The target, an Arm DNA-binding domain-containing protein from Campylobacter: MLTQKDIDNLEIKDKRYMISVGEPKELYVRVNPTGKKVFYLRTSKFKNFITIGECQKGVLNVTNAREKAKDLLNQCMMENLSAKMIRL

The starting binder, an antibody Fv: VH: QVQLVQSGAEVKKPGSSVKVSCKASGGIFIISTISWVRQAPGQGLEWMGGIYPLVKIANYAQKFQGRVTITADESTSTAYMELSSLRSEDTAVYYCARHINIISPGRGSDSYGFDIWGQGTTVTVSS VL: QSALTQPASVSASPGQSITISCTGTSSDIGDDALWSWYQQHPGKAPKLLIFDASRRPSGVSHRFSGSKSGNTASLTISGLQAEDEADYYCSSKTGPNSIVFGTGTKVTVL

The two are predicted to dock like this:
């Protein structure tokens, strides 16, 4: 399970990469070459990662992202997610 | 199937405020950013701001910072935009539009595009 | 905060191809900018034509294609048809409060 300190210390690479935060296991952080870090949620019900938001001090940290990820996973609205509801 | 339905036209006096609603149906509100985009008569599109209901974070264009408030009510799947201290220059059609917060299919990059638009709300500011 | 620059108008005959440019400021916005294009007929809401610089949503004709290079995005309409007569807007996103639209291009089919 990554802490906010762990996330702040993630290496910035030439190509963006994504790693699991560990708890919940469906929560990921992507590190962009610019240094921007973005939280994503992966579920078996939906083939796309759901974007939670950019990691920003005082706005969204790993603790908040973990709470939102767990809420989304637990709610019945995950049963309402489908490719038909995403018009792209 | 997926729709954004906005509240009706408004006629306002200078110095007053207007609050426009945008109700989402048939789609996934919680993971959608709802943005507000206005268009003055004969003019182009202007992004005002948006809200992401999942995280309850609103973001605003610098031009509107301090005059606009964007909120969302998850229980009704409705977003709101309130513009205060109205002036004649605020006469426009106000659209809500959504983009769904996912990684683009097959690319692994963030997706960006307003794929669903409301019908527009005409706000007229006249003395 | 600054609008993206587009040509004010473009015209061509049916069957021809046109390209609309959309140029950001000269400031370094990086390769992280996300681009989209919209079609708007008079009295109607905009319709998404292109997202992520070059991708078409389902239901949008293959006659529409998009590309980007540096601070410039381009929309190409091939096989121009009468119904393509409309206003066209680009948009870029570089951050949560850094969304801008272009100045708009009126396309006329001669």
């Amino acid at each position: 399970m990554l802490t906010q300190k762990d996330i702040d210390n993630l290496e910035i690479k030439d190509k963006r990469y994504m790693i699991s935060v560990g708890e919940p296991k469906e929560l990921y952080v992507r590190v962009n070459p610019t240094g921007k870090k973005v939280f994503y949620l992966r579920t078996s019900k939906f083939k796309n990662f759901i974007t939670i938001g950019e990691c920003q001090k005082g706005v969204l940290n790993v603790t908040n992202a973990r709470e939102k990820a767990k809420d989304l996973l637990n709610q019945c609205m995950m049963e309402n997610l489908s490719a038909k509801m995403i018009r792209l | 199937q997926v729709q954004l339905v906005q509240s009706g036209a408004e006629v306002k006096k200078p110095g007053s405020s207007v609050k426009v609603s945008c109700k989402a149906s048939g789609g996934i509100f919680i993971i959608s950013t709802i943005s507000w985009v206005r268009q003055a008569p004969g003019q182009g599109l202007e992004w005002m701001g948006g809200i992401y209901p999942l995280v309850k974070i609103a973001n605003y264009a610098q031009k509107f910072q301090g005059r606009v408030t964007i909120t969302a009510d998850e229980s009704t799947s409705t977003a709101y935009m309130e513009l205060s201290s109205l002036r004649s220059e605020d006469t426009a059609v106000y659209y809500c539009a959504r983009h769904i917060n996912i990684i683009s299919p097959g690319r692994g990059s963030d997706s960006y595009g307003f794929d669903i638009w409301g019908q527009g709300t005409t706000v007229t500011v006249s003395s | 905060q600054s609008a993206l620059t587009q040509p004010a108008s473009v015209s061509a005959s049916p069957g021809q191809s046109i390209t609309i440019s959309c140029t950001g400021t000269s400031s370094d916005i990086g390769d992280d900018a996300l681009w989209s294009w919209y079609q708007q007929h008079p009295g109607k809401a905009p319709k998404l034509l292109i997202f992520d610089a070059s991708r078409r949503p389902s239901g949008v004709s293959h006659r529409f294609s998009g590309s980007k290079s540096g601070n410039t995005a381009s929309l190409t309409i091939s096989g121009l048809q009468a119904e393509d007569e409309a206003d066209y807007y680009c948009s870029s996103k570089t951050g949560p409060n850094s969304i801008v639209f272009g100045t708009g291009t009126k396309v006329t089919v001669l």

Residues marked HC (heavy chain) or LC (light chain) belong to the binder, and all others to the target. Numbering is sequential along each chain. Every structure and binding effect here was predicted by computation, and none was measured.

The site centred on a target strand running from Phe49 to Gly53. In the starting model, CDR-H3 made backbone hydrogen bonds with this strand and reached Arg16, Arg30 and Tyr40. CDR-H1 and CDR-H2 covered a largely hydrophobic surface that included Ile50, Ile52, Leu72 and Met85.

The first variant combined HC I30S in CDR-H1 with HC Y52H in CDR-H2. The isoleucine had grazed Leu72, while the tyrosine had hydrogen-bonded to the Thr51 backbone and rested against Thr51 and Ile52. Introducing the pair gave a steep decline in predicted binding. No reliable pose emerged, though histidine may have been too short to make the tyrosine's hydrogen bond. The starting design was kept.

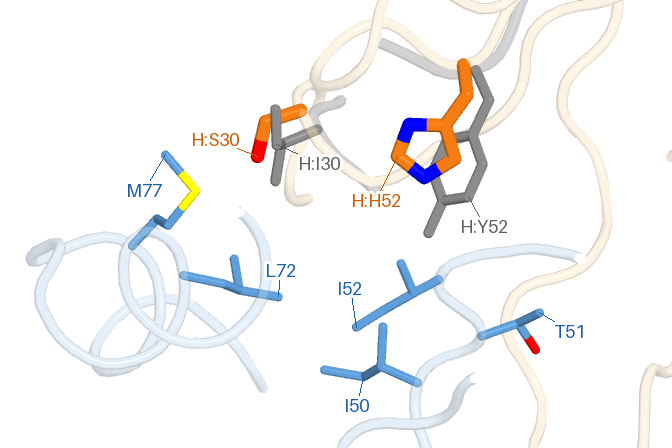
HC Y52H and I30S are laid onto the earlier design's pose near Thr51, Ile52 and Leu72, with old side chains gray, new ones orange and target residues blue. Here and below, any dashes link polar atoms that lie close in one sampled model; the discussion ignores those that don't recur across predictions.

Next came HC I28M in CDR-H1 and HC G108L in CDR-H3. The isoleucine had lain against Leu81 and Met85, and the glycine's backbone had hydrogen-bonded to Arg16 and Arg30. Grafting these onto the starting design improved its predicted grip, making this the best design so far. HC Met28 touched Met85, while HC Leu108 kept the backbone bonds and added packing against Arg16 and Met18. Elsewhere, HC Asp110 gained a salt bridge to Lys36, and some packing on Ile52 and Ile86 was lost. The leucine's added nonpolar surface plausibly helped, but neither mutation was tested alone.

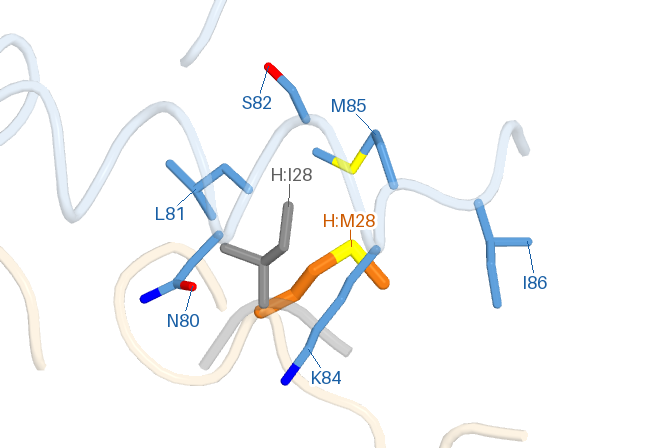
HC I28M is shown with Leu81, Met85 and Ile86.

HC G26N and HC Y52F replaced a CDR-H1 glycine that had brushed Lys84 and the tyrosine bonded to Thr51. Judged against the best design so far, the effect on predicted binding was a large reduction. The binder could not be placed with confidence. Phenylalanine lacks the hydroxyl, so a lost hydrogen bond was one possible cause, and the loss of glycine's flexibility was another.

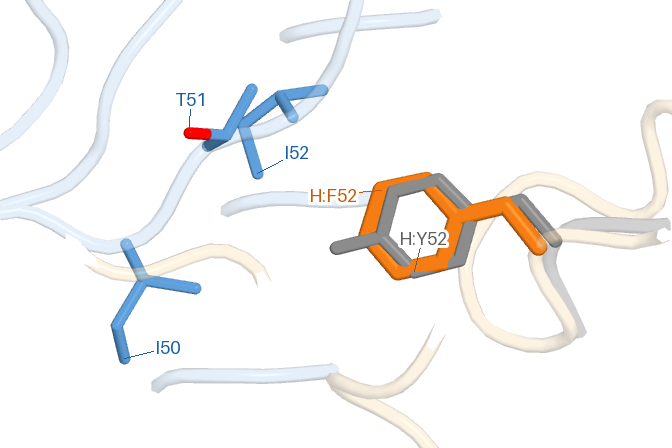
HC Y52F is shown with Ile50, Thr51 and Ile52.

HC L54E in CDR-H2 was paired with LC P96S in CDR-L3. The leucine had sat against Lys68 and Leu72 on a target helix, and the proline against the target's Glu54. In a word, the prediction was worse, and by a wide margin. The new contacts were uncertain, but burying a carboxylate against Leu72 would probably be costly, even with a lysine nearby.

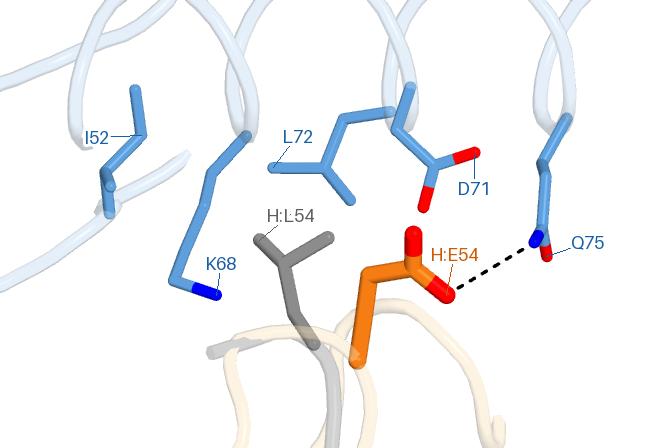
HC L54E is shown with Ile52, Lys68 and Leu72.

HC I31V and HC Y52I altered a CDR-H1 isoleucine that had touched Ile50 and Leu81, along with the tyrosine at Thr51 and Ile52. Once they were introduced, the modelled interaction weakened greatly, leaving no dependable pose. Both side chains became smaller, which may have left the strand poorly covered, and isoleucine had no hydroxyl to offer Thr51.

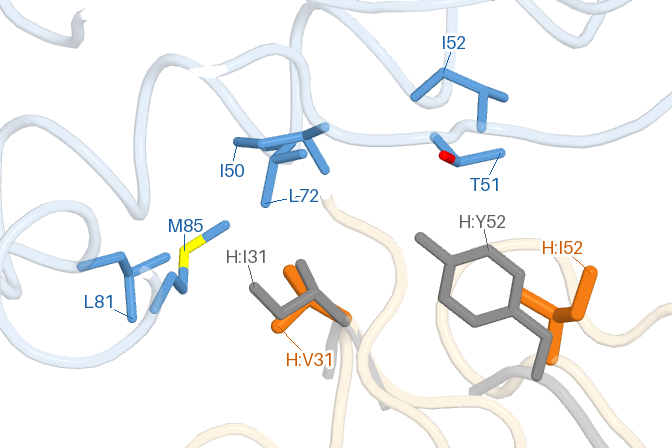
HC I31V and Y52I are shown with Ile50, Thr51, Ile52 and Leu81.

Another variant carried HC I30F and HC D115Y. The isoleucine had only skimmed Leu81, and the CDR-H3 aspartate had held no lasting contact. With these mutations, the predicted association seemed to deteriorate. HC Phe30 reached Leu72, Gln75 and Glu79, and HC Tyr115 grazed Arg87, but HC Leu54 lost its packing against Lys68. The bulky phenylalanine may have gained its contacts at that leucine's expense.

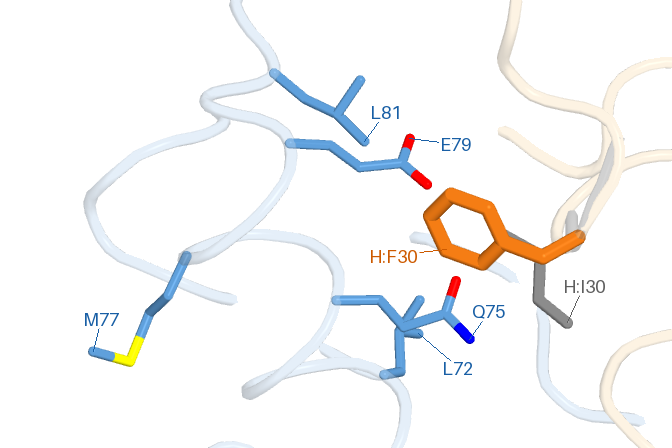
HC I30F is shown with Leu72, Gln75 and Glu79.

HC M28I, a reversion, came with HC D110G in CDR-H3. The methionine had touched Met85, while the aspartate had formed salt bridges with Arg30 and Lys36 and a hydrogen bond with Tyr40. Introducing both brought a sharp decline in computed binding, with no trustworthy pose. Isoleucine had been tolerated in the starting design, so suspicion fell on removing the charged side chain.

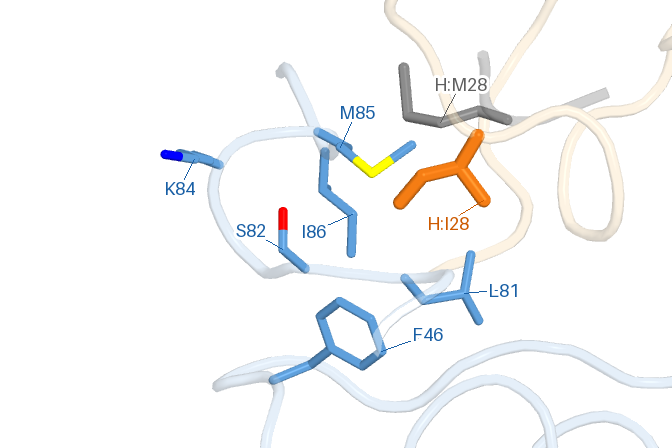
HC M28I is shown with Phe46, Leu81, Met85 and Ile86.

HC I30D and HC I57M changed one isoleucine at the edge of Leu81 and another, in CDR-H2, that had leaned on Val59. Grafting them onto the best design so far loosened its predicted grip severely. The pose was unresolved. A charge beside the target's leucines could have been unfavorable, though the methionine might also have contributed.

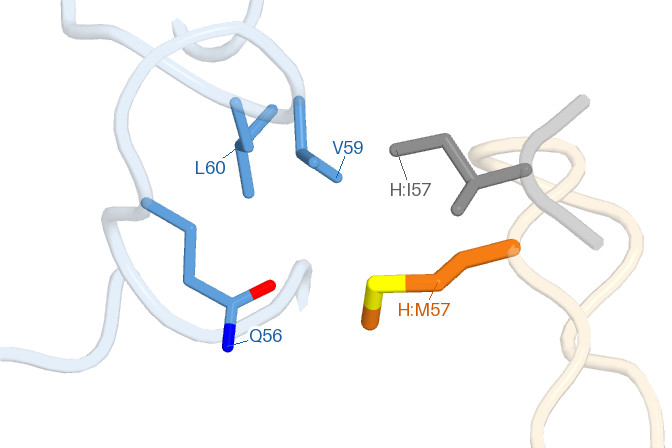
HC I57M is shown with Gln56, Val59 and Leu60.

HC L54R and HC L108Y replaced the leucine on Lys68 and Leu72 and the leucine on Arg16 and Met18. Their effect on predicted binding was a large reduction. No convincing pose was found. Arginine may have been repelled by Lys68, and tyrosine's ring may have fitted poorly where leucine had sat.

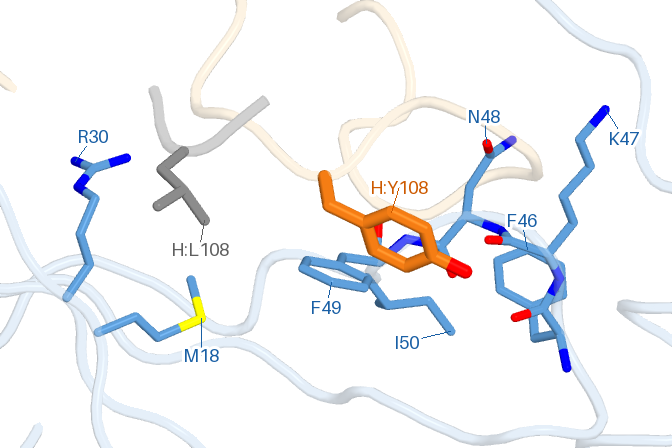
HC L108Y is laid onto the earlier design's pose, with Met18, Arg30 and Phe49 drawn.

HC S109T in CDR-H3 was tried with LC P96D. The serine had lightly touched Arg16, Arg30 and Tyr40, and the proline had rested on the target's Glu54. The prediction could be summed up as neutral, and the pair was not kept. HC Thr109 grazed the arginines and LC Asp96 grazed Lys36. CDR-H2 gained contacts with Ile52 and Lys68 while HC Asp110 lost its bridge to Lys36, so gains and losses may have cancelled.

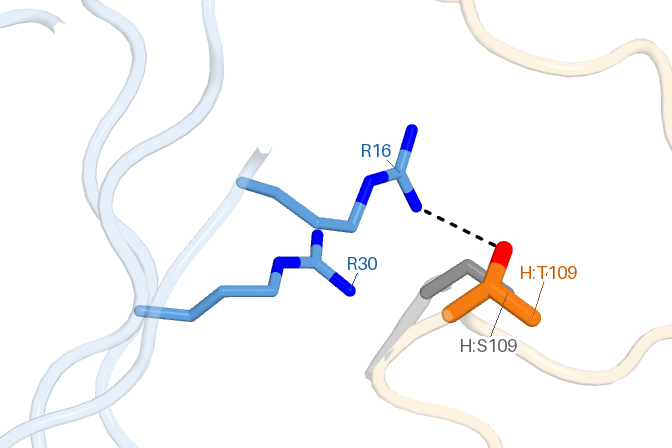
HC S109T is shown with Arg16 and Arg30.

HC I30V and HC L108F changed the isoleucine bordering Leu81 and the leucine against Arg16 and Met18. Once both were in place, the predicted interaction weakened. The model was too uncertain to supply contacts. A second aromatic at HC 108 had now accompanied a decline, hinting at a poor fit for rings, although each came with another mutation.

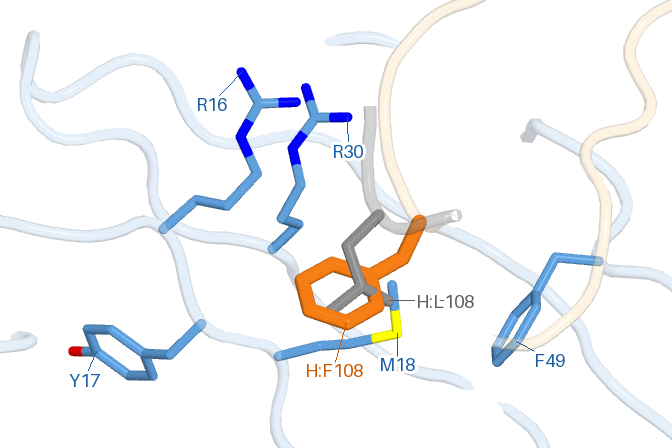
HC L108F is shown with Arg16, Tyr17, Met18 and Arg30.

HC V55L in CDR-H2 was combined with HC I102L in CDR-H3. The valine had only just reached Ile52, Leu60 and Lys68, and the isoleucine had lain against Asn48. With this pair, the modelled association seemed to improve, and the variant became the best design so far. HC Leu55 settled against the residues valine had skimmed, and HC Leu102 added Ile50 and Ile86. HC Ile30 and HC Leu54 also gained packing. Longer reach at one position and different branching at the other probably filled the hydrophobic surface better.

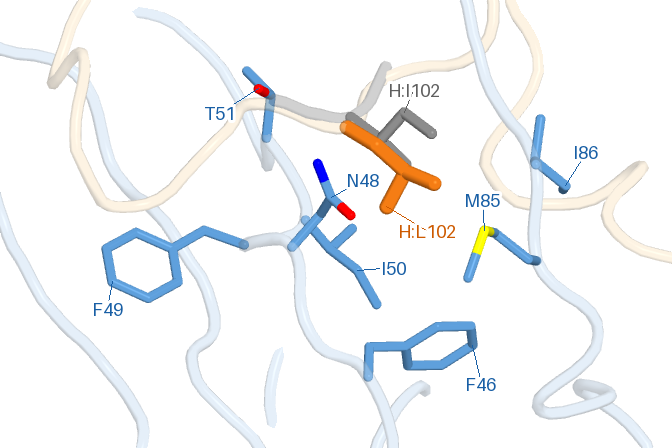
HC I102L is shown with Asn48, Ile50 and Ile86.

HC I103M and HC S109T both lay in CDR-H3. The isoleucine had touched Tyr40 and Phe49, with its backbone bonded to Asn48 and Phe49, and the serine had brushed Arg16, Arg30 and Tyr40. Introducing them gave an improvement in predicted binding, and both were carried forward. HC Met103 lost the Asn48 bond, kept the other contacts and reached Met18, while HC Thr109 stayed peripheral. HC Leu108 gained Tyr17, and HC Ile116 gained Arg87. Methionine's reach seemed the likelier cause, since HC S109T had earlier been part of a neutral pair.

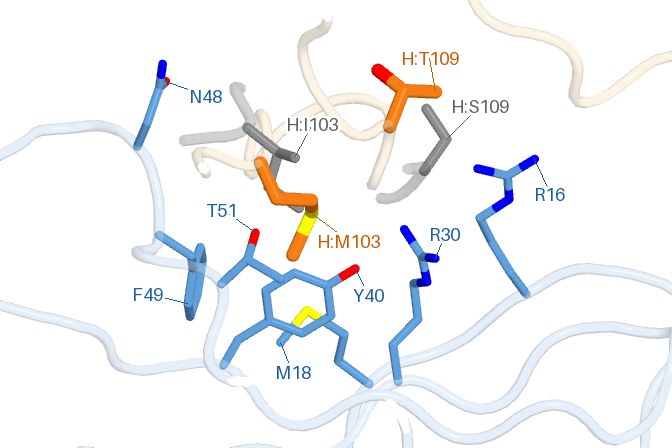
HC I103M and S109T are shown with Arg16, Met18, Tyr40 and Phe49.

HC G26A and HC P105L replaced a glycine that had skimmed Met85 and a CDR-H3 proline set against Asn48 and Phe49. Grafting them onto the best design so far loosened its computed grip. HC Ala26 made no stable contact, while HC Leu105 added Lys47. New hydrogen bonds appeared elsewhere, but HC Asp110 lost its Arg30 salt bridge and HC Ile116 left Arg87. Removing the rigid proline may have let the loop rearrange.

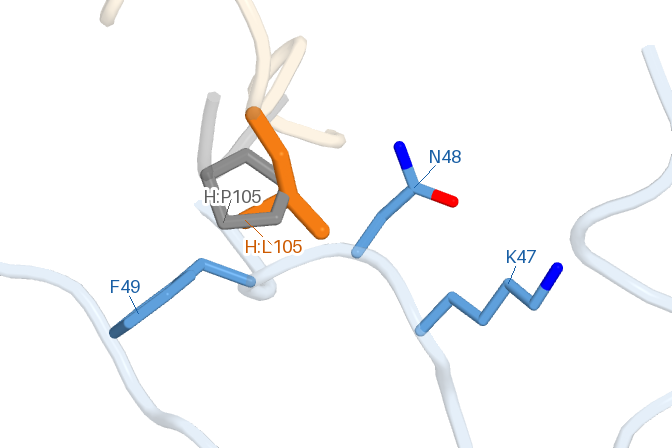
HC P105L is shown with Lys47, Asn48 and Phe49.

HC Y52F and HC N101D changed residues that had both hydrogen-bonded to the Thr51 backbone, the CDR-H3 asparagine through its own backbone. Against the best design so far, the effect on predicted binding was a reduction. HC Asp101 kept its bond and gained further contact with Thr51, but HC Phe52 only grazed Thr51 and Ile52, and HC Pro105 lost Asn48. This again suggested that the tyrosine hydroxyl mattered, although the new charge could have shared the blame.

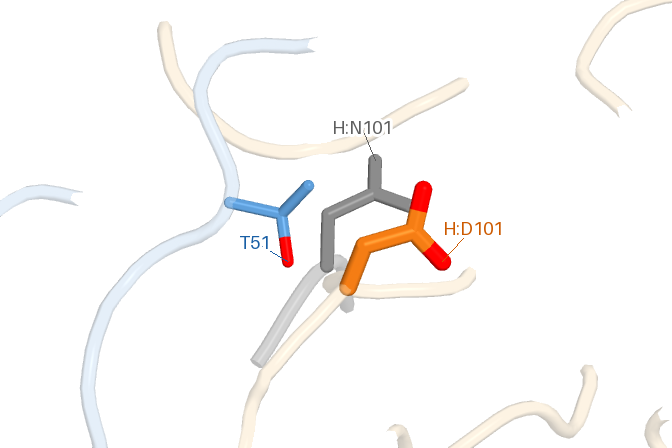
HC N101D is shown with Thr51.

HC Y52D and HC L108G replaced the tyrosine bonded to Thr51 and the leucine covering Arg16, Tyr17 and Met18. In short, predicted binding was far worse. HC Asp52 merely brushed Ile52, and HC Gly108 kept the backbone bonds to the arginines but none of the packing. HC Ile57 gained Val59 while HC Ile100 lost Ile86. Losing the tyrosine's hydrogen bond and the leucine's packing together probably explained the drop.

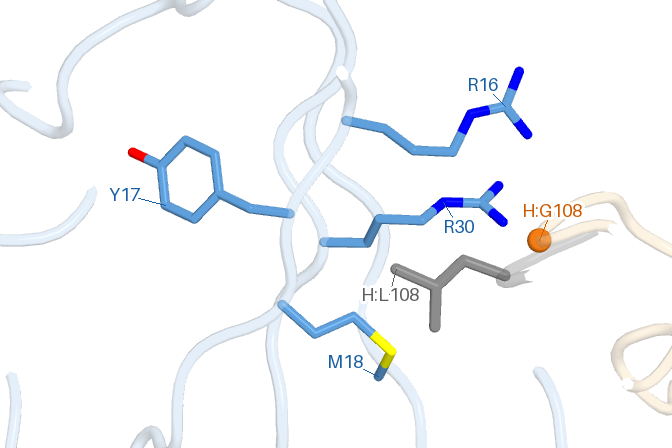
HC L108G is shown with Arg16, Tyr17, Met18 and Arg30.

HC S104Y and HC P105D altered neighbors in CDR-H3, a serine that had grazed Asn48 and the proline on Asn48 and Phe49. Once they were introduced, the computed interaction weakened. HC Tyr104 lay against Asn48, HC Asp105 kept Phe49 and formed a salt bridge with Arg42, and HC Met103 gained Arg30. These contacts did not explain the decline, though losing proline may again have affected the loop's shape.

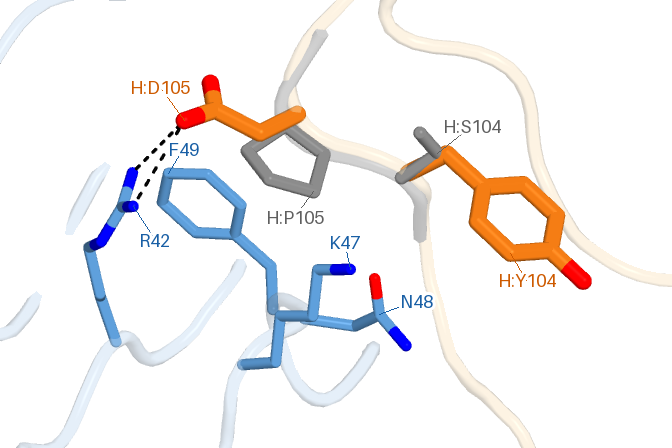
HC S104Y and P105D are shown with Arg42, Asn48 and Phe49.

HC I30L and HC S104D changed an isoleucine in faint contact with Leu72, Gln75 and Leu81, and the serine beside Asn48. With these, the predicted association seemed to hold, and neither was adopted. HC Leu30 sat more firmly on Leu72 and Gln75, HC Asp104 still only grazed Asn48, and HC Ile116 lost Arg87. The small changes may have offset one another.

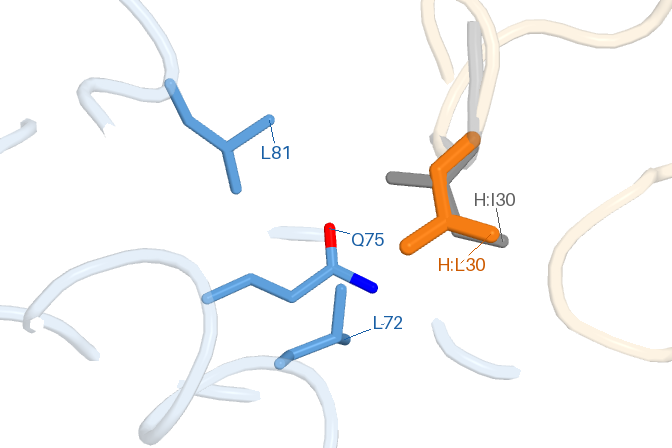
HC I30L is shown with Leu72, Gln75 and Leu81.

The best design overall carried HC I28M, V55L, I102L, I103M, G108L and S109T, with the LC unchanged. It was predicted to bind far better than the start, and its interface was modelled with confidence.

Its sequence: VH: QVQLVQSGAEVKKPGSSVKVSCKASGGMFIISTISWVRQAPGQGLEWMGGIYPLLKIANYAQKFQGRVTITADESTSTAYMELSSLRSEDTAVYYCARHINLMSPGRLTDSYGFDIWGQGTTVTVSS VL: QSALTQPASVSASPGQSITISCTGTSSDIGDDALWSWYQQHPGKAPKLLIFDASRRPSGVSHRFSGSKSGNTASLTISGLQAEDEADYYCSSKTGPNSIVFGTGTKVTVL

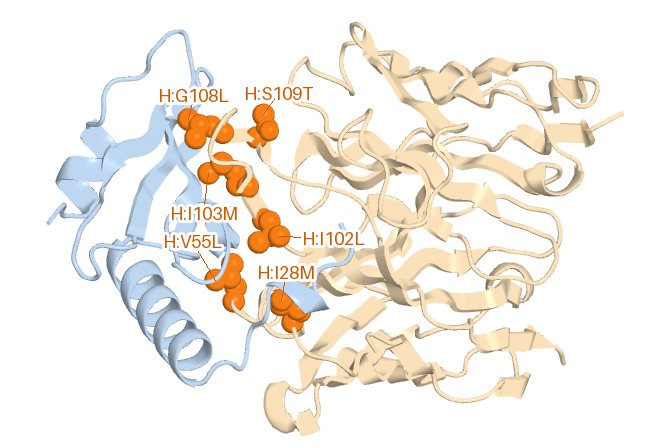
The whole final complex is shown with the target pale blue, the binder pale orange and the side chains that differ from the start as orange spheres.

For this target, the predictions favored hydrogen bonds to the central strand, surrounded by aliphatic side chains. The backbones of HC Asn101 and HC Met103 paired with Thr51 and Phe49, and HC Tyr52 also bonded to Thr51. Leucine suited HC 54 and 55 against Ile52 and Lys68, HC 102 against Ile50 and Ile86, and HC 108 against Arg16 through Met18. Methionine suited HC 28 near Met85 and HC 103 near Met18 and Tyr40, while HC Ile31 covered Ile50 and HC Pro105 covered Asn48 and Phe49. Acidic side chains met the target's arginines, HC Asp110 at Arg30 and LC Asp32 at Arg16.

The predictions disfavored variants that replaced HC Tyr52, Pro105 or Asp110, put a charge at HC 54, or put an aromatic ring or glycine at HC 108. At HC 30, leucine was the only replacement not accompanied by a decline. Because mutations came in pairs, these preferences remained inferences, but added contacts tended to help only when the Thr51 hydrogen bonds, the Arg30 salt bridge and the CDR-H3 proline stayed in place.